# A two-helix minibinder against an Lrp/AsnC family regulator

The target was an Lrp/AsnC family transcriptional regulator from a species of Aliiglaciecola.

Target sequence: MQKKIMQNELDKIDLHILRIIQQNTRTSSHDIGENVGLSSSAVQRRIVALKEIGVIKKEVAILSAEALGRNLTLIAEVALENENKDSIKSFIESIERHTNVTHFYYVTGAMDYVIIYQAQEMSDYDRFTQDVFFNNRYVKTFNTKVVIRPIKVSHDVPF

Starting design: MEEEYRELARRYRAVLRKLYATVQELQSGKLSREERREAIRELNRLLQIMEELNRKMLAIRKQ

Predicted structure:
Amino acid sequence: MQKKIMQNELDKIDLHILRIIQQNTRTSSHDIGENVGLSSSAVQRRIVALKEIGVIKKEVAILSAEALGRNLTLIAEVALENENKDSIKSFIESIERHTNVTHFYYVTGAMDYVIIYQAQEMSDYDRFTQDVFFNNRYVKTFNTKVVIRPIKVSHDVPF
Amino acid sequence: MEEEYRELARRYRAVLRKLYATVQELQSGKLSREERREAIRELNRLLQIMEELNRKMLAIRKQ
Repeated sequence: MQKKIMQNELDKIDLHILRIIQQNTRTSSHDIGENVGLSSSAVQRRIVALKEIGVIKKEVAILSAEALGRNLTLIAEVALENENKDSIKSFIESIERHTNVTHFYYVTGAMDYVIIYQAQEMSDYDRFTQDVFFNNRYVKTFNTKVVIRPIKVSHDVPF
Repeated sequence: MEEEYRELARRYRAVLRKLYATVQELQSGKLSREERREAIRELNRLLQIMEELNRKMLAIRKQ
């Protein structure tokens, strides 16, 4: 169970530590300490506290999609109609099961959802749309955009 | 009608393959400025066809 995060409880040193580790989590506590003016042990204690309160959610590697053959990004926008609580839940679950879906947003405007799909080949996307859109009677419409060039994709939180 | 749906789905897959090929050419960096403009026009045309196919296929599934 994650604790509630409150921005005003983070001091300037916490924020500086977070900026450093957002760029590279393997930065040593010693090197962080030299940057923020703390001992290595004081840095470690602050990082433990930041994880405990849920500011640091996960530590993961960021991978090259290109190097892994994932050069095809598709953006689907979907509108539902005549849906109910059960059909909405079923739709969401059907999308969540697809590991190639990297982002899934409930949005304002004419469309209800935005889905970012990372494909190795278009047959992946064909099967995906058959499974979740064409075979779901509550889907009113959807469109597809193909990313020609990912100009900027960032996993950073700006602060 | 299932036979009509299968014909539309076949066309849908063909459009997807052409989209992919066109995007790969654009991503290659090997196109001249004019070739790039032509590829973008083709991509936009293919996307329009795909939207029409989406509409028809969804309509059949709701019958």

The binder had 63 residues, and every residue named here from 71 upward is the target's. On helix 1, Y5, Y12, R13 and L16 lay along the target helix spanning M122 to F134, while Y20, V23, L26 and Q27 reached the region of N71, L72, V146 and I148. Helix 2 gathered N54, M57 and L58 around F134 and ended with a salt bridge from K62 to E81.

All structures and changes in binding were computed, and none was checked by measurement. Each design was built on, and compared with, the best so far, called the template.

## Position 20 and the F134 patch

The Y20R, N54S, R61A design was predicted to associate less readily than the template. R20 gained a salt bridge to E121 but gave up tyrosine's contact with L72 and hydrogen bond to the Q120 backbone. S54 still touched F134 and F142, and position 61 remained marginal.

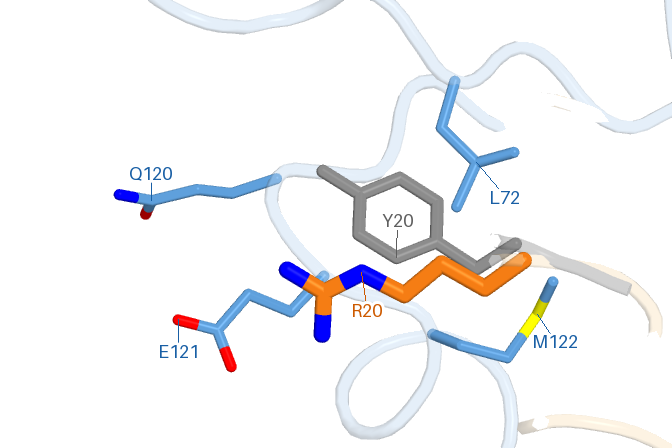
Y20R near target L72, Q120, E121 and M122, with the old side chain gray, the new one orange and target residues blue. In every panel, a dashed line is a polar contact in that particular model; only those that persist from model to model count as bonds in the text.

With R13L, Y20K and R61A applied, predicted binding was greatly reduced. R13 had rested against D126, and Y20 against L72 and M122. The design could not be placed reliably, so no new contacts were available to explain the loss.

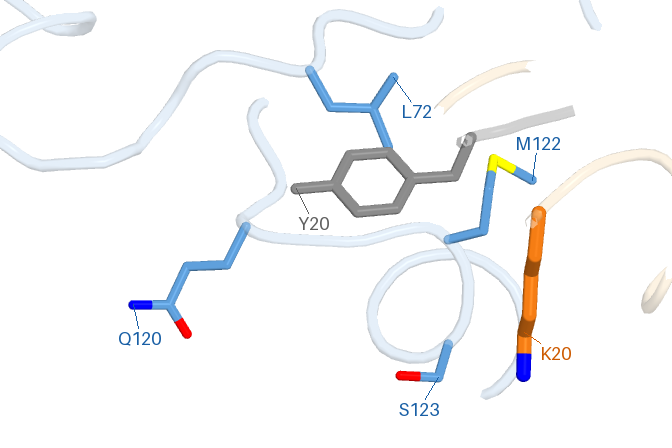
Y20K with target L72, Q120, M122 and S123.

Following Y12V, L19F and N54W, the modelled complex was far less stable, again with no dependable structure. Valine could not supply Y12's hydrogen bond to T129, and the larger rings may have crowded M122 and the F134/F142 patch.

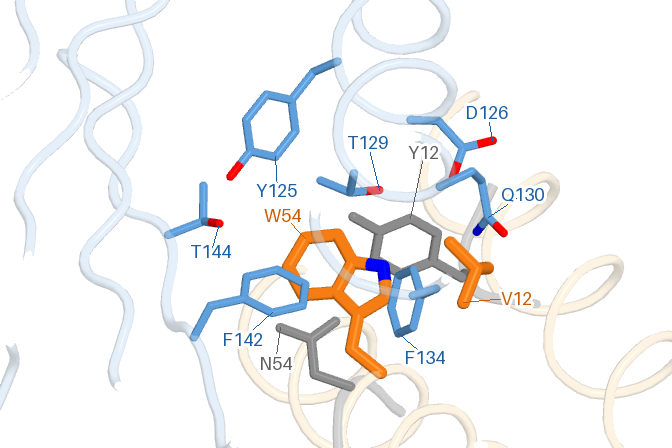
N54W and Y12V with target D126, T129, F134 and F142.

R13F, L47M and L58V were together predicted to be strongly affinity-reducing. The binder shifted, F13 moved to Y125 and F134, and M47 held no lasting contact. Where leucine had spanned F134, V139, T141 and F142, the shorter V58 reached only T141. The hydrogen bonds to Q130 and T129 were also lost.

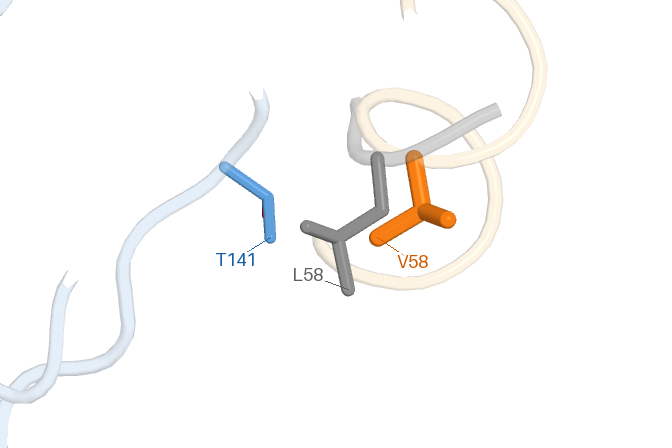
L58V near target T141, with the old binder laid onto the new pose.

The Y20K, N54S, R61A design was expected to associate less readily. Unlike arginine, K20 kept tyrosine's contacts with L72, M122 and Q120. As in the Y20R design, K62 lost its hydrogen bond to the K140 backbone, so the shared helix 2 mutations were plausible suspects.

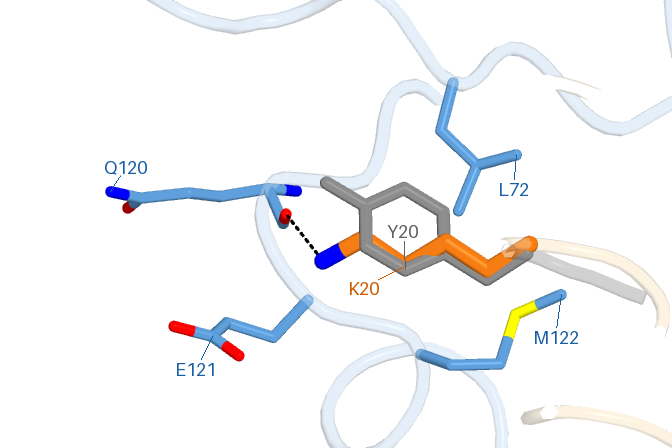
Y20K with target L72, Q120, E121 and M122.

With Y5F, L58V and R61H applied, predicted binding fell sharply, and no trustworthy placement emerged. Phenylalanine lacked the hydroxyl that Y5 offered Q130, and valine again shortened a well-packed leucine. Either could have contributed.

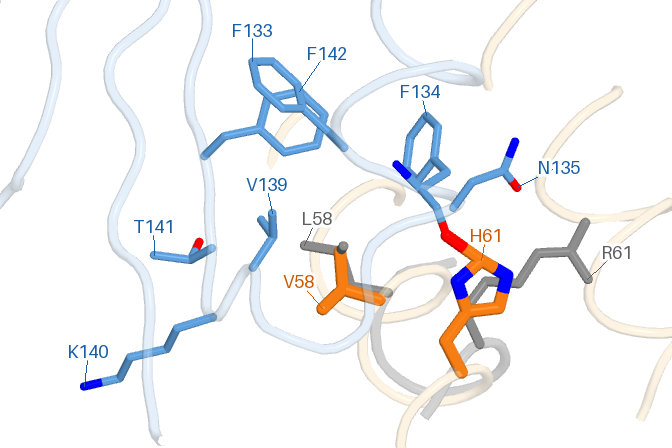
L58V and R61H with target F134, N135, V139 and F142.

Following L16K, L19M and L58Y, the modelled complex was much less stable. The binder shifted, and K16 paired with D126 but left M122, which M19 still touched. Y58 hydrogen-bonded to E81 and abandoned F134 and F142. The new polar contacts apparently did not repay the lost packing and the broken bonds to Q130 and T129.

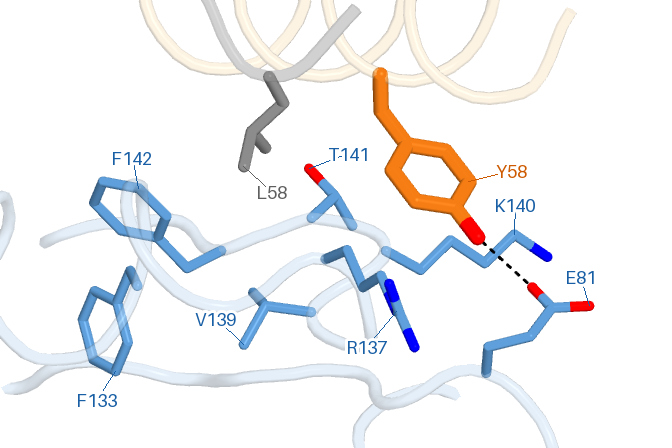
L58Y with target E81, V139, K140 and F142.

## Helix 1, from D126 to the I148 loop

A9S, Y12R and R17N were together predicted to be affinity-enhancing. R12 preserved tyrosine's hydrogen bond to T129 and packing on F134 while forming a salt bridge with D126. Arginine's long stem and charged tip suited this meeting of aromatic and acidic surfaces, making it the likeliest contributor. S9 only grazed Q130, and position 17 stayed clear of the target. This design became the template.

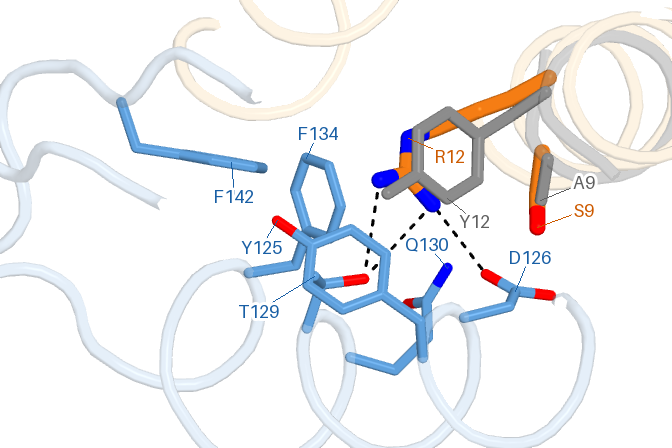
Y12R and A9S with target D126, T129, Q130 and F134.

The V23L, Q27I, R61H design was predicted to associate far less readily. L23 added contact with I148, but I27 could not reproduce the hydrogen bonds that Q27 made in this template to the N71 and I148 backbones. H61 kept arginine's bond to the F134 backbone and lost the one to N135. These polar losses probably outweighed the extra packing.

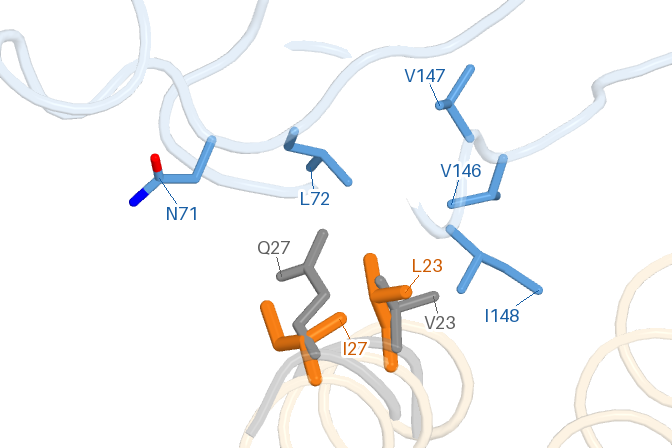
V23L and Q27I with target N71, V146 and I148.

With R13L, Y20K and Q27R applied, predicted binding was enhanced. L13 traded a salt bridge with D126 for packing on M122, S123 and D126. K20 lay across L72 and M122 and hydrogen-bonded to the Q120 backbone, while R27 kept glutamine's backbone bonds and added V147. S9 now bonded to Q130, and L16 reached Y125. R13L and Y20K had earlier accompanied a large predicted loss, so context seemed to matter, perhaps because R12 now paired with D126. All three mutations were carried into the new template.

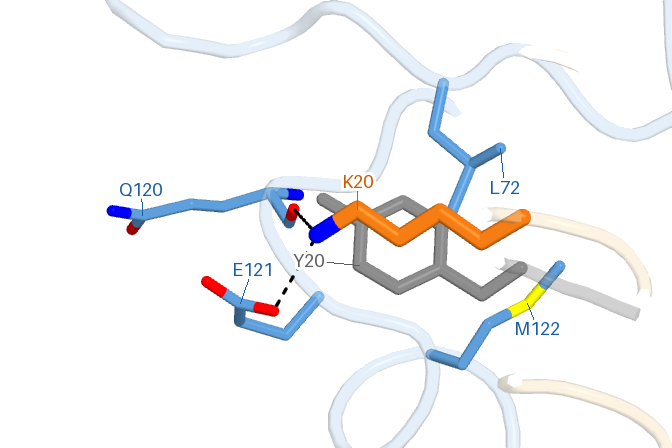
Y20K with target L72, Q120, E121 and M122.

## The I148 rim and the M122 face

Following R6A, L43A and R55D, the modelled complex was about equally stable. Position 6 stayed off the target, A43 lost leucine's contact with I148, and D55 gained a hydrogen bond to T141. Either these contacts mattered little or their effects cancelled. The template was retained.

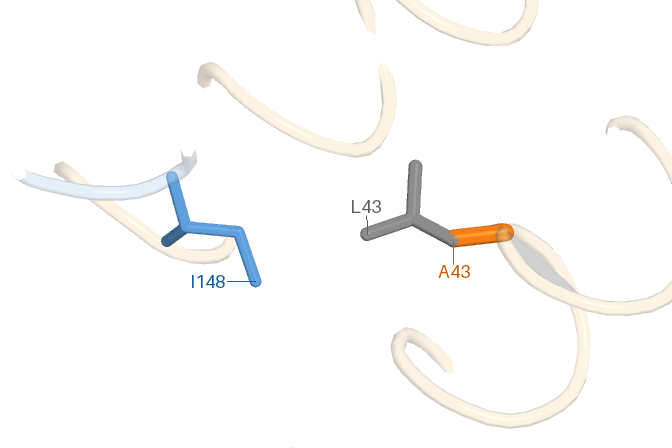
L43A beside target I148.

S9H, L13K and L26A were predicted to be strongly affinity-reducing. H9 lost serine's bond to Q130, K13 left the M122 surface, and A26 only brushed I148. Y5 also let go of Q130, suggesting that helix 1 had loosened along its length.

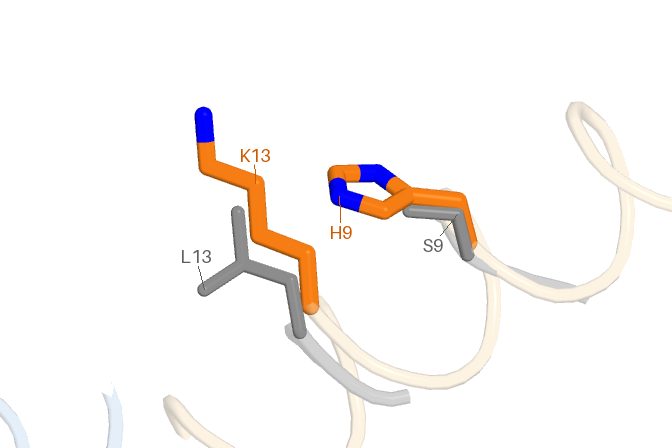
L13K and S9H, with the old binder laid onto the new pose and no target residue close enough to draw.

The L16D, R27E, L43F design was expected to associate far less readily and yielded no reliable structure. D16 would have put a negative charge beside D126, where leucine had packed against M122 and Y125. E27 could not replace arginine as a donor to backbone carbonyls. Both were plausible causes, and F43's role was unknown.

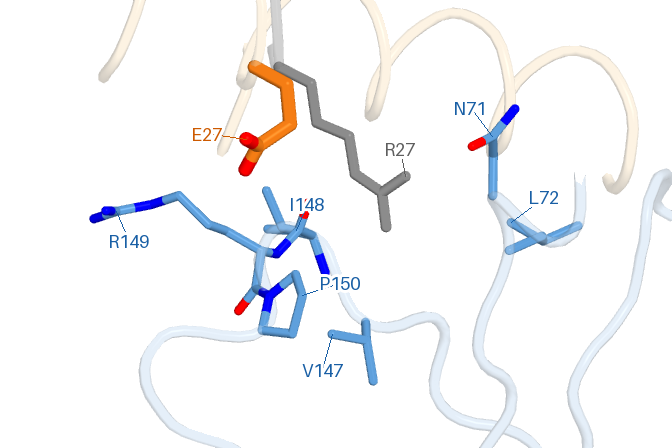
R27E with target N71, V147, I148 and P150.

With S9N, L19W and K20V applied, predicted binding was greatly reduced. N9 kept the Q130 bond, and W19 spread from V146 onto T144 and K145. However, the short V20 lost L72 and Q120, L13 left M122 and S123, and L16 left Y125. The tryptophan may have propped the helix away from the target.

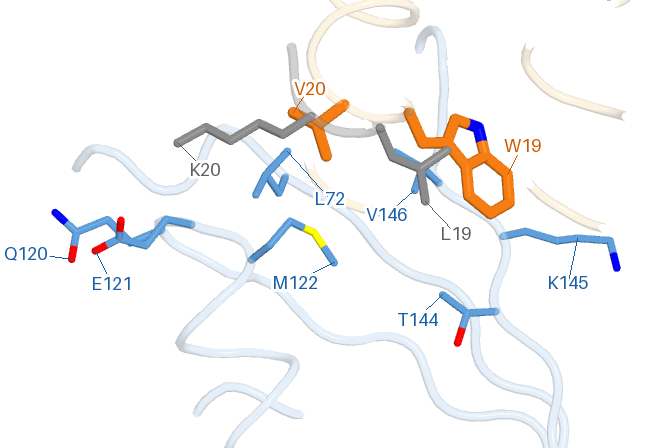
K20V and L19W with target L72, Q120, M122, T144 and V146.

## Q130 and the outer half of helix 2

Following Y5L, K20H and N54Q, the modelled complex was less stable. L5 lost all contact with Q130, and H20 kept lysine's packing without its bond to Q120. Q54 touched F134 and F142 as asparagine had, leaving the missing hydrogen bonds as the likelier explanation.

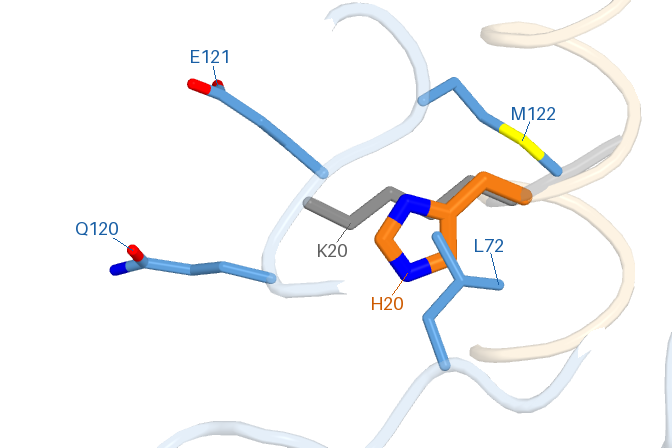
K20H with target L72, Q120, E121 and M122.

L13F, N17T and N54M were predicted to be strongly affinity-reducing. F13 lost leucine's seat on M122, S123 and D126, perhaps because the ring fitted poorly, and L16 again left Y125. T17 lost only a glancing contact with M122, while M54 kept F134 and F142.

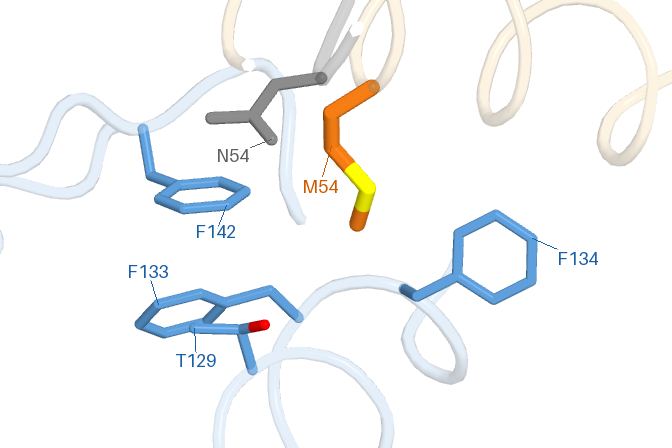
N54M with target T129, F133, F134 and F142.

The L47H, E51R, R61E design was predicted to associate less readily. Positions 47 and 51 were peripheral before and after. E61 stayed on F134 but lost arginine's hydrogen bond to N135. L43, M50 and L58 also lost I148, T144 and F142, respectively, suggesting a less well seated helix 2.

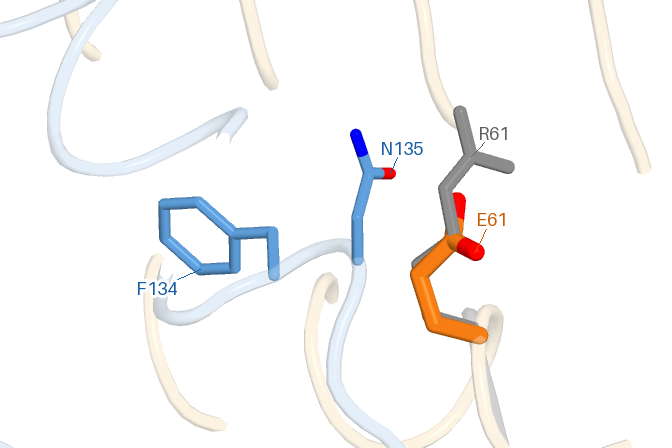
R61E with target F134 and N135.

## What the target wants from a binder

The best design carried A9S, Y12R, R13L, R17N, Y20K and Q27R. It was predicted to bind far better than the starting design, with a confidently modelled interface.

Final design: MEEEYRELSRRRLAVLNKLKATVQELRSGKLSREERREAIRELNRLLQIMEELNRKMLAIRKQ

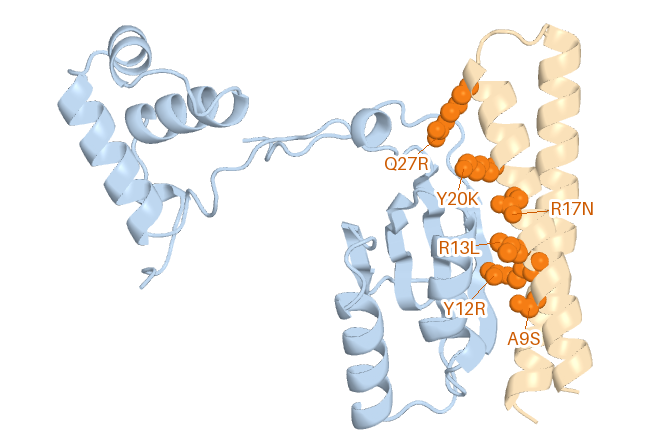
The final complex, with the target pale blue, the binder pale orange and side chains that differ from the start as orange spheres.

Because mutations came in groups, these preferences are inferences. Along helix 1, the predictions favored hydrogen bonding to Q130 from Y5 and S9, arginine at 12 for D126, T129 and F134, and leucines at 13 and 16 against M122. Long, basic side chains suited 20 and 27, where they could both pack and donate hydrogen bonds to the target backbone. V23 and L26 supplied nonpolar cover near I148.

On helix 2, the predictions favored keeping N54, M57 and L58 at the F134/F142 patch, R61 by N135 and K62 by E81. They disfavored designs with bulky rings at 13 or 19, charge at 16, a replaced L58, or no hydrogen-bond donor at 5 or 27. New salt bridges appeared worthwhile only when the surrounding packing survived.